Interviewer: Which surface of the target, small ribosomal subunit protein bS6 from Bacillota, does this nanobody cover?

The target sequence is MAKVNAKYEAMVVFSLAKGEDAVKELIEKFKAQIEENATLESVDESWGKRKLAYPINDELDGYYVIYTFESTPAYPAEFTRKVNITDGVLRSLVTVK

The starting nanobody is QVQLVESGGGLVQAGGSLRLSCAASGYISSDAGMGWFRQAPGKEREGVAAMLEGLALILYADSVKGRFTISRDKGKNTVYLQMDSLKPEDTATYYCAAIVAIASGVSVRHWGQGTQVTVSS

Predicted starting complex, target first:
Amino acid sequence: MAKVNAKYEAMVVFSLAKGEDAVKELIEKFKAQIEENATLESVDESWGKRKLAYPINDELDGYYVIYTFESTPAYPAEFTRKVNITDGVLRSLVTVK
Amino acid sequence: QVQLVESGGGLVQAGGSLRLSCAASGYISSDAGMGWFRQAPGKEREGVAAMLEGLALILYADSVKGRFTISRDKGKNTVYLQMDSLKPEDTATYYCAAIVAIASGVSVRHWGQGTQVTVSS
Repeated sequence: MAKVNAKYEAMVVFSLAKGEDAVKELIEKFKAQIEENATLESVDESWGKRKLAYPINDELDGYYVIYTFESTPAYPAEFTRKVNITDGVLRSLVTVK
Repeated sequence: QVQLVESGGGLVQAGGSLRLSCAASGYISSDAGMGWFRQAPGKEREGVAAMLEGLALILYADSVKGRFTISRDKGKNTVYLQMDSLKPEDTATYYCAAIVAIASGVSVRHWGQGTQVTVSS
């Protein structure tokens, strides 16, 4: 029986405009959303705070987080849509492993 | 569909500069990035610089920070690697690559053919 699920990596760049506590709240918010809709494998914050290659909304830094999860193919599009409309997210990208 | 053509390699004295160019043809989505890798004889290929504009991300290997600069022309599918203060240990074949970000760094989707850079003492 072929599995429908695949493994995905989602990189999200969070705004630091409202401070690191606001970033931590958003990190946990999306972690919880992934846990409700997929199988979360990891949350990697090791990239951390980095200077942006170009300003976004006059911000010069961003906080980089990678979520790794297993889900059906429908979920990455839903995750992307929710992330992209959330205040405090500067950029996102989901790739299949 | 995607083709990557490097140019600008050559022989240069230590302390000198070179500018590598990579012309990409075909469609490269805003989600994809571009990078430069190098391989010296007898060594494994290593990342030198990466640019993922969709994530506002630029990365450099520690060995080239402050000396090399990755950039691109707006509106063009051309990426550059400006190499200043060159050292003999920078001697390698340099490859342009189409890349994506992953947890462990970057992953290469397409490789260029490579251009030789030789730095003499």

Designer: It covers a face of strands, including target Met11, Tyr64 and Leu93, and the loops holding Trp47 and Tyr54, mainly using CDR2 and CDR3. Numbering is sequential along each chain, not an antibody scheme. All structures and effects on binding here are computed, not measured.

Interviewer: Would Glu53Trp/Leu57Phe/Ile58Arg in CDR2 hurt binding?

Designer: Yes, it's predicted to hurt badly. In the parent sequence, our best so far, Glu53 makes a backbone hydrogen bond with target Tyr54, Leu57 rests on target Trp47 and Tyr64, and Ile58 on target Ala53. The bulkier replacements leave no reliable pose, possibly through crowding.

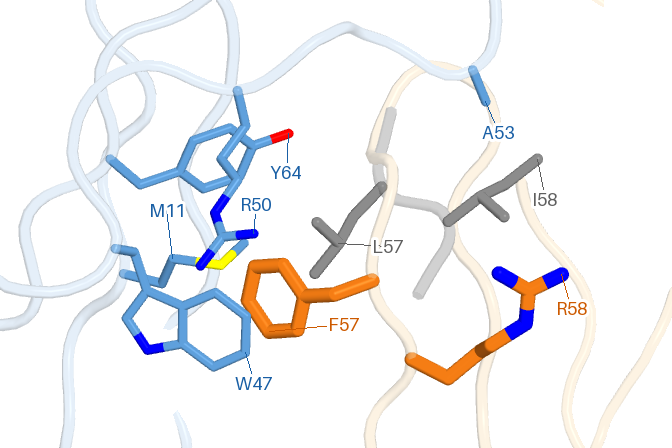
Leu57Phe/Ile58Arg near target Trp47, Arg50, Ala53 and Tyr64, with old side chains gray, new ones orange and target residues blue. Throughout, dashed lines are the polar contacts of just the one model drawn; only those that persist from model to model count as bonds in the text.

Interviewer: How does Ala56Met/Ile102Tyr change affinity?

Designer: It probably lowers it. Ala56 nestles against target Leu52 and Tyr54, with backbone hydrogen bonds to target Ala53 and Tyr64, while CDR3's Ile102 touches target Glu9. The pose becomes uncertain, and either enlargement could be responsible.

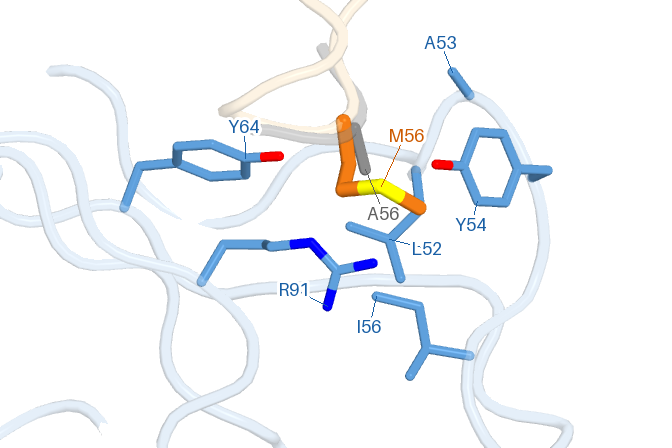
Ala56Met near target Leu52, Ala53, Tyr54 and Tyr64.

Interviewer: Is Leu55Gln/Ala56Pro/Ile58Leu worth synthesizing for tighter binding?

Designer: No, it's expected to bind far worse, with no dependable pose. Leu55 lies against target Met11, Ser92 and Leu93, a largely greasy patch that may not suit glutamine. Proline also lacks a backbone NH, which could disturb the hydrogen bonding at binder position 56.

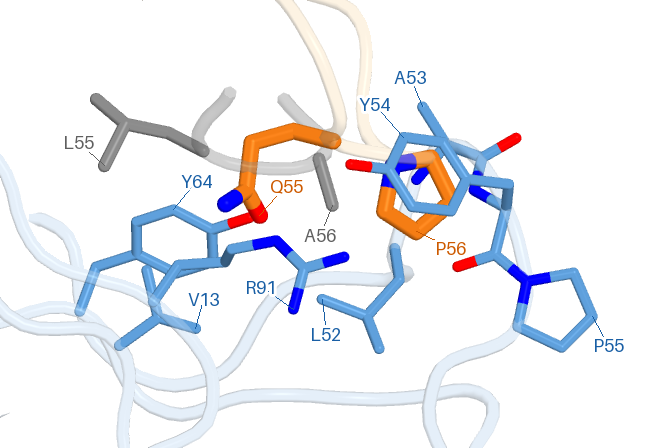
Leu55Gln/Ala56Pro laid onto the parent pose, near target Val13, Ala53 and Tyr64.

Interviewer: Hypothetically, would Leu55Phe/Leu57Ile make binding worse or better?

Designer: Much worse, in the prediction. Both residues stay hydrophobic, yet no convincing pose remains. That suggests shape matters in at least one of the two leucine sites.

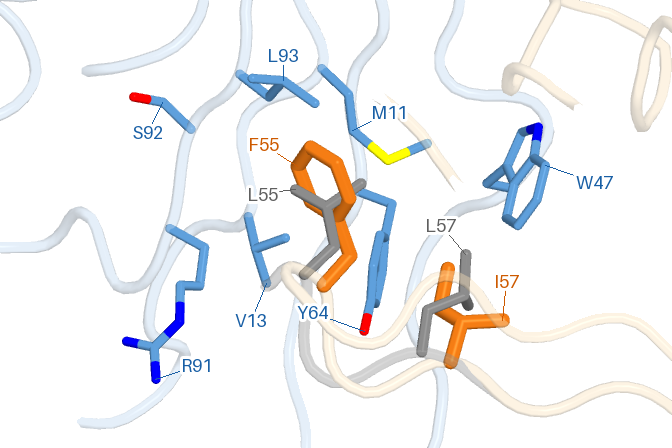
Leu55Phe/Leu57Ile near target Met11, Trp47, Tyr64 and Leu93.

Interviewer: Does Ala101Pro in CDR3 leave affinity intact?

Designer: Predicted affinity actually increases, so this becomes the parent sequence. Alanine only grazes the target, whereas proline sits against target Met11 and Leu93, plausibly adding hydrophobic contact. Binder Ala103 loses its hydrogen bond to target Glu9 but reaches target Asp44.

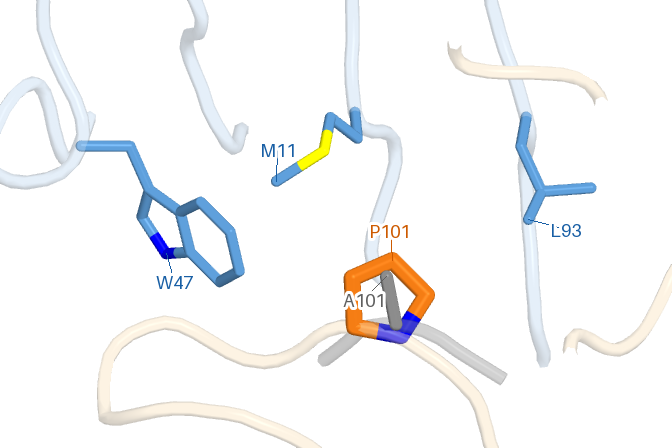
Ala101Pro near target Met11, Trp47 and Leu93.

Interviewer: Would Ala103Gly hurt how the binder sticks?

Designer: Yes, it's predicted to hurt. Ala103 touches target Asp44 and hydrogen-bonds through its backbone to target Trp47; glycine bonds to target Glu9 instead. Binder Val100, Pro101 and Ile102 also lose packing, so the extra flexibility may loosen CDR3.

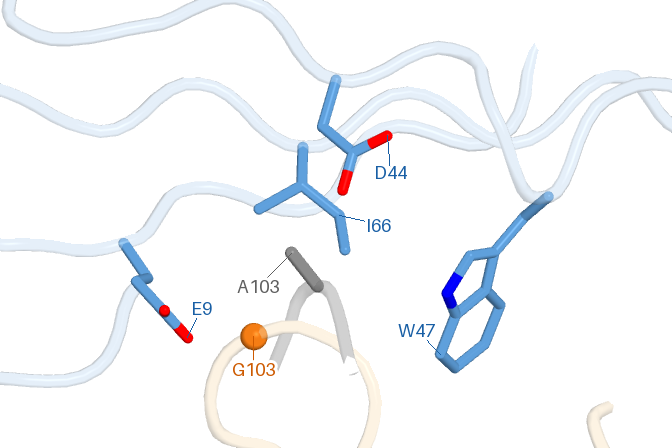
Ala103Gly near target Glu9, Asp44, Trp47 and Ile66.

Interviewer: How does Ser30Asn in CDR1 change affinity?

Designer: It probably leaves it unchanged. Neither residue keeps a steady contact with the target, and the parent sequence stays.

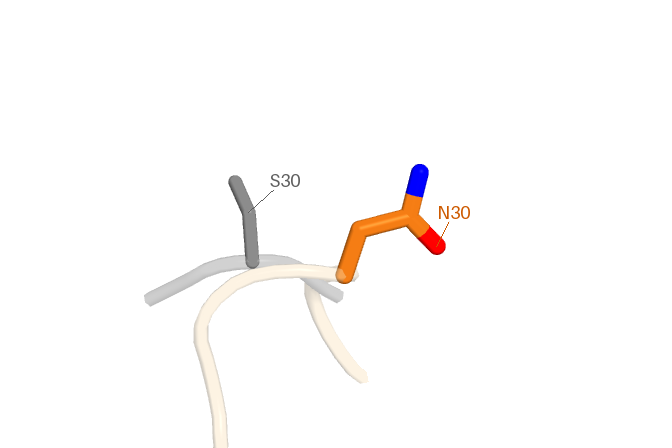
Ser30Asn, with no target residue close enough to draw.

Interviewer: Is Leu55Val/Leu57Asn worth making?

Designer: No, it probably binds far worse, and its placement is uncertain. Valine may be too short for Leu55's patch, which now includes target Val13, and asparagine too polar for target Trp47 and Tyr64.

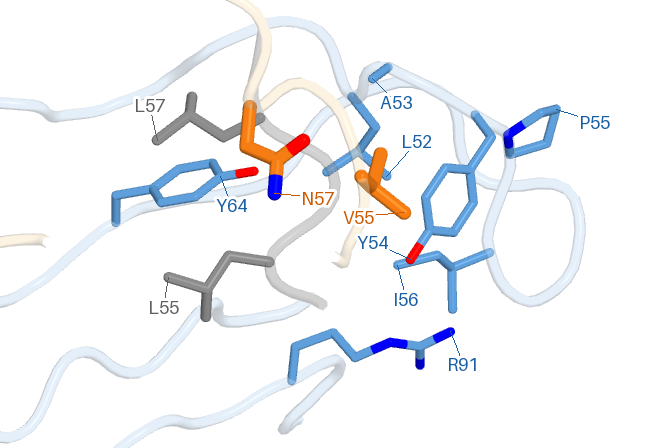
Leu55Val/Leu57Asn laid onto the parent pose, near target Leu52, Tyr54 and Tyr64.

Interviewer: Would Leu55Asp/Ala56Ile make binding worse or better?

Designer: Far worse, as modelled. The binder shifts, and both positions lose their packing and backbone bonds. Binder Glu53 leaves target Tyr54 for target Arg91. A charge facing a greasy patch, or branching in a tight space, could explain it.

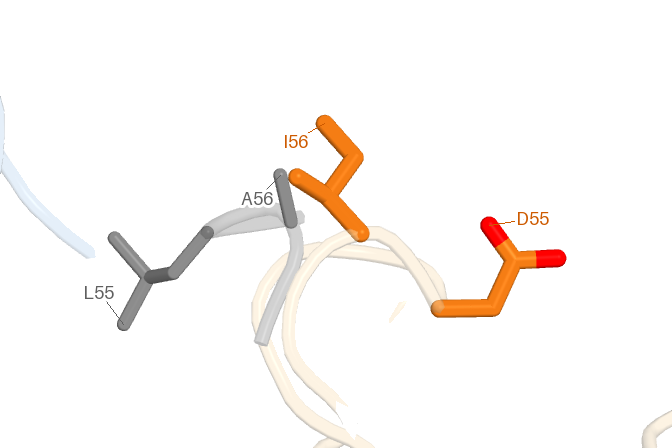
Leu55Asp/Ala56Ile, with the old binder laid onto the new pose and no target residue close enough to draw.

Interviewer: Does Arg109Met in CDR3 preserve affinity?

Designer: Yes, predicted affinity is about the same. The hydrogen bond to target Val96's backbone goes, along with some packing elsewhere, while binder Ala103 regains its bond to target Glu9. The arginine looks dispensable, but without a gain the parent sequence keeps it.

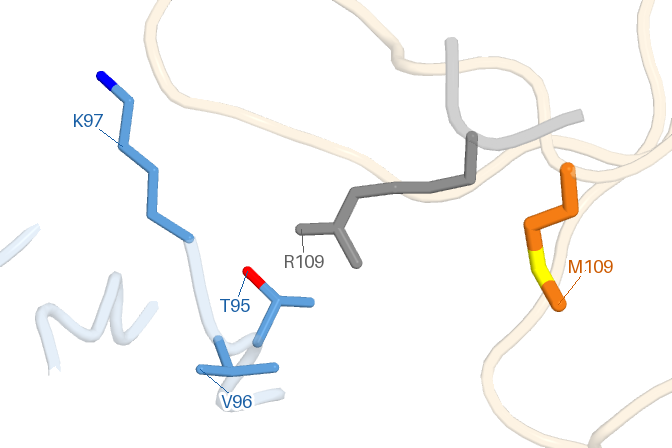
Arg109Met near target Thr95, Val96 and Lys97.

Interviewer: Would Leu55Lys/Ala56Arg hurt binding?

Designer: Yes, severely, by prediction. No trustworthy pose emerges. Long, charged side chains presumably fit poorly where leucine meets target Met11 and Leu93 and alanine tucks against target Leu52 and Tyr54.

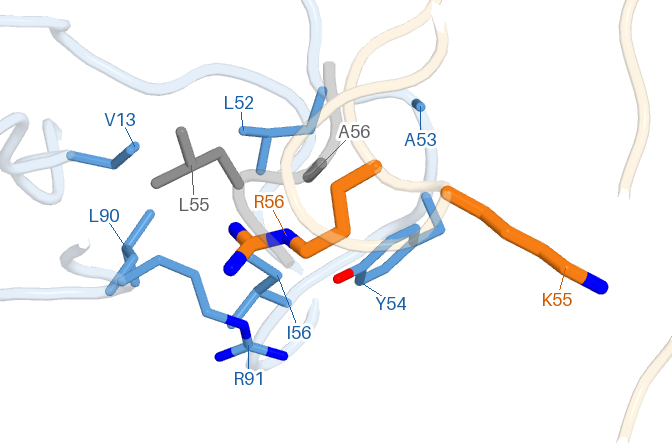
Leu55Lys/Ala56Arg laid onto the parent pose, near target Val13, Tyr54 and Arg91.

Interviewer: What does Ser30Thr/Leu57Asp do to affinity?

Designer: It probably lowers it sharply, and the pose is unresolved. Ser30 has no lasting contact, so suspicion falls on losing Leu57's packing against target Trp47 and Tyr64.

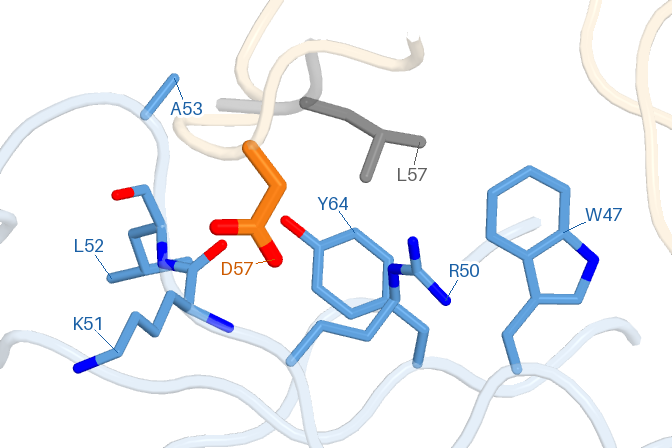
Leu57Asp laid onto the parent pose, near target Trp47, Arg50 and Tyr64.

Interviewer: Is Leu57Asp alone worth synthesizing?

Designer: No, it's also expected to bind far worse, with no settled pose. This edit suffices by itself, probably because a carboxylate is costly to bury against those aromatic rings.

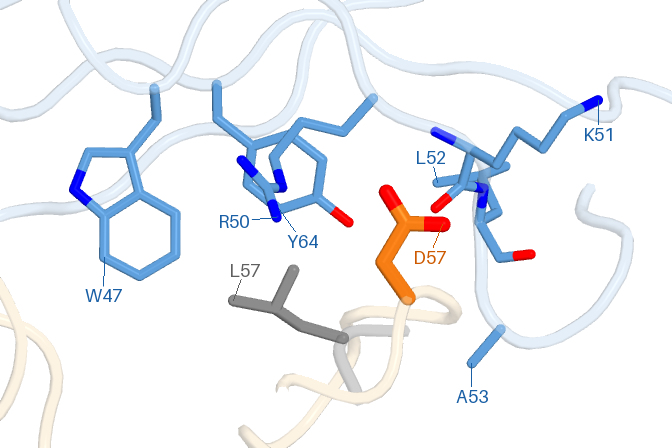
Leu57Asp alone, laid onto the parent pose near target Trp47, Arg50 and Tyr64.

Interviewer: Hypothetically, would Glu53Tyr/Gly54Ala/Ile99Gly be worse or better?

Designer: Better, the prediction says, and it becomes the parent sequence. Binder Tyr53 keeps the backbone bond to target Tyr54 and adds packing against it. Binder position 54 still only brushes the target, and CDR3's position 99 has no steady contact either way. Binder Leu57 and Ile58 now reach target Arg50, while CDR3 trades some packing for a bond to target Thr95. No single edit can be credited.

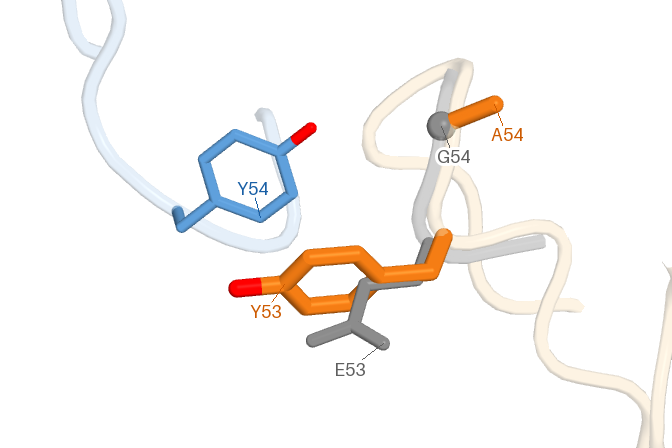
Glu53Tyr/Gly54Ala near target Tyr54.

Interviewer: Does Ala54Trp/Ile102Arg leave affinity intact?

Designer: Computed affinity rises, and both edits join the parent sequence. The old residues make only glancing contacts. Trp54 lies against target Arg91, makes backbone bonds to it and target Tyr54, and bonds to target Ser92's backbone. Arg102 hydrogen-bonds to target Thr95 and Val96's backbone. Either may help by reaching previously unused surface.

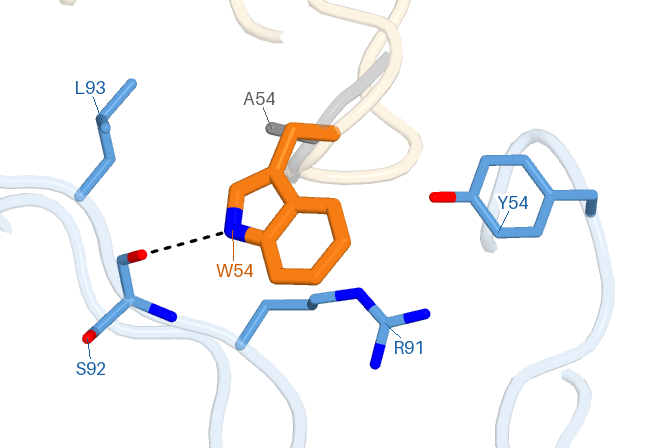
Ala54Trp near target Tyr54, Arg91, Ser92 and Leu93.

Interviewer: Would Tyr53Phe/Pro101Ala hurt binding?

Designer: No, it's predicted to help, and this becomes the parent sequence. Phe53 keeps the backbone bond to target Tyr54 but not the packing, and Ala101 only skims target Leu93, where proline rested. Binder Ala103 gains contact with target Glu9, while Arg102 loses target Thr95. These contacts don't explain the improvement.

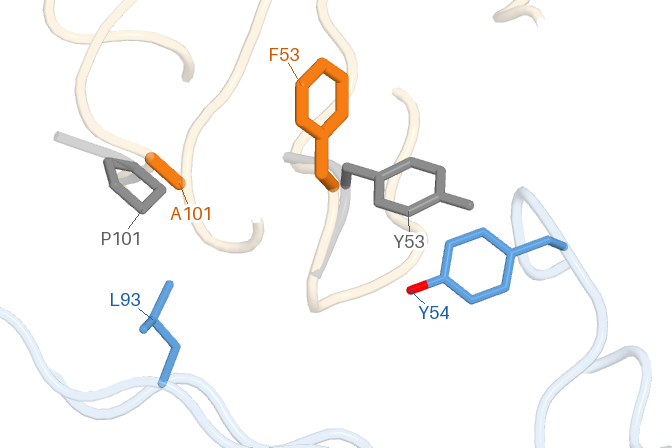
Tyr53Phe/Pro101Ala near target Tyr54 and Leu93.

Interviewer: How does Ile58Asp/Ala101Ile change affinity?

Designer: It probably lowers it, so neither edit is kept. Asp58 retains isoleucine's contacts with target Arg50 and Ala53 and adds a salt bridge to Arg50. But Ile101 merely grazes target Met11, and binder Ala103 loses packing on target Glu9 and Trp47. The bridge may not repay a disturbed CDR3, though the edits can't be separated.

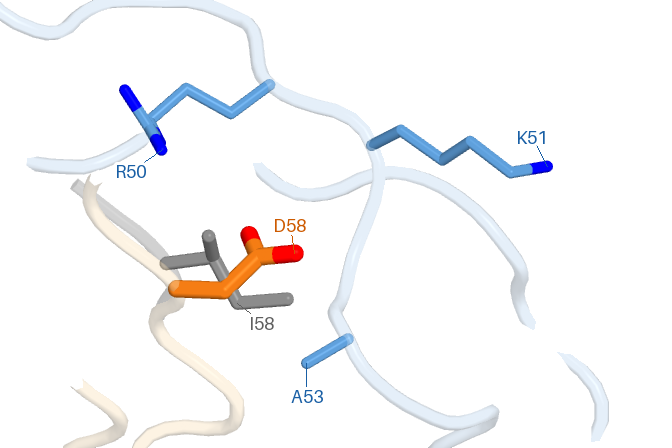
Ile58Asp near target Arg50, Lys51 and Ala53.

Interviewer: Which design comes out best overall?

Designer: The one carrying Glu53Phe/Gly54Trp/Ile99Gly/Ile102Arg, with position 101 back at alanine. Its modelled interface is confident, and it's predicted to bind far better than the start.

Its sequence is QVQLVESGGGLVQAGGSLRLSCAASGYISSDAGMGWFRQAPGKEREGVAAMLFWLALILYADSVKGRFTISRDKGKNTVYLQMDSLKPEDTATYYCAAGVARASGVSVRHWGQGTQVTVSS

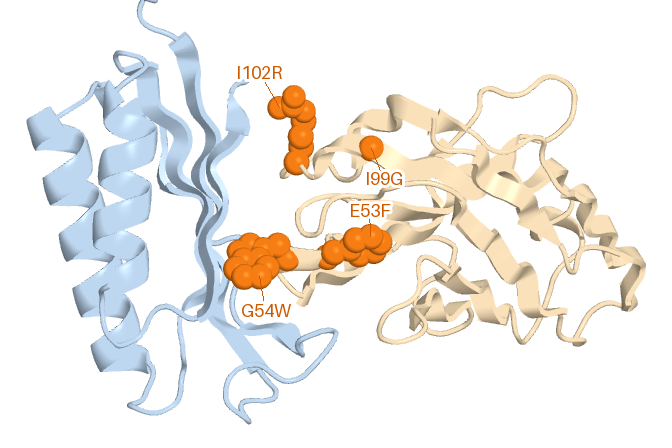
The final complex, with the target pale blue, the binder pale orange and side chains that differ from the start as orange spheres.

Interviewer: What does this target want from a binder?

Designer: The predictions favor a CDR2 core of Leu55 on the target's Met11, Val13 and Leu93 patch, a small Ala56 bonding to target Ala53's backbone, and Leu57 against target Trp47 and Tyr64. Every design altering that core fares worse, though only Leu57Asp is isolated.

Around it, they favor aromatics at binder positions 53 and 54, near target Tyr54 and Arg91, hydrophobic Ile58 on target Ala53, and Arg102 reaching target Val96, with the caution that the new residues all come in combination. Position 101 can suit proline or alanine, apparently depending on the other residues. The predictions argue against glycine in place of Ala103, and against charge, polarity or extra bulk in the core.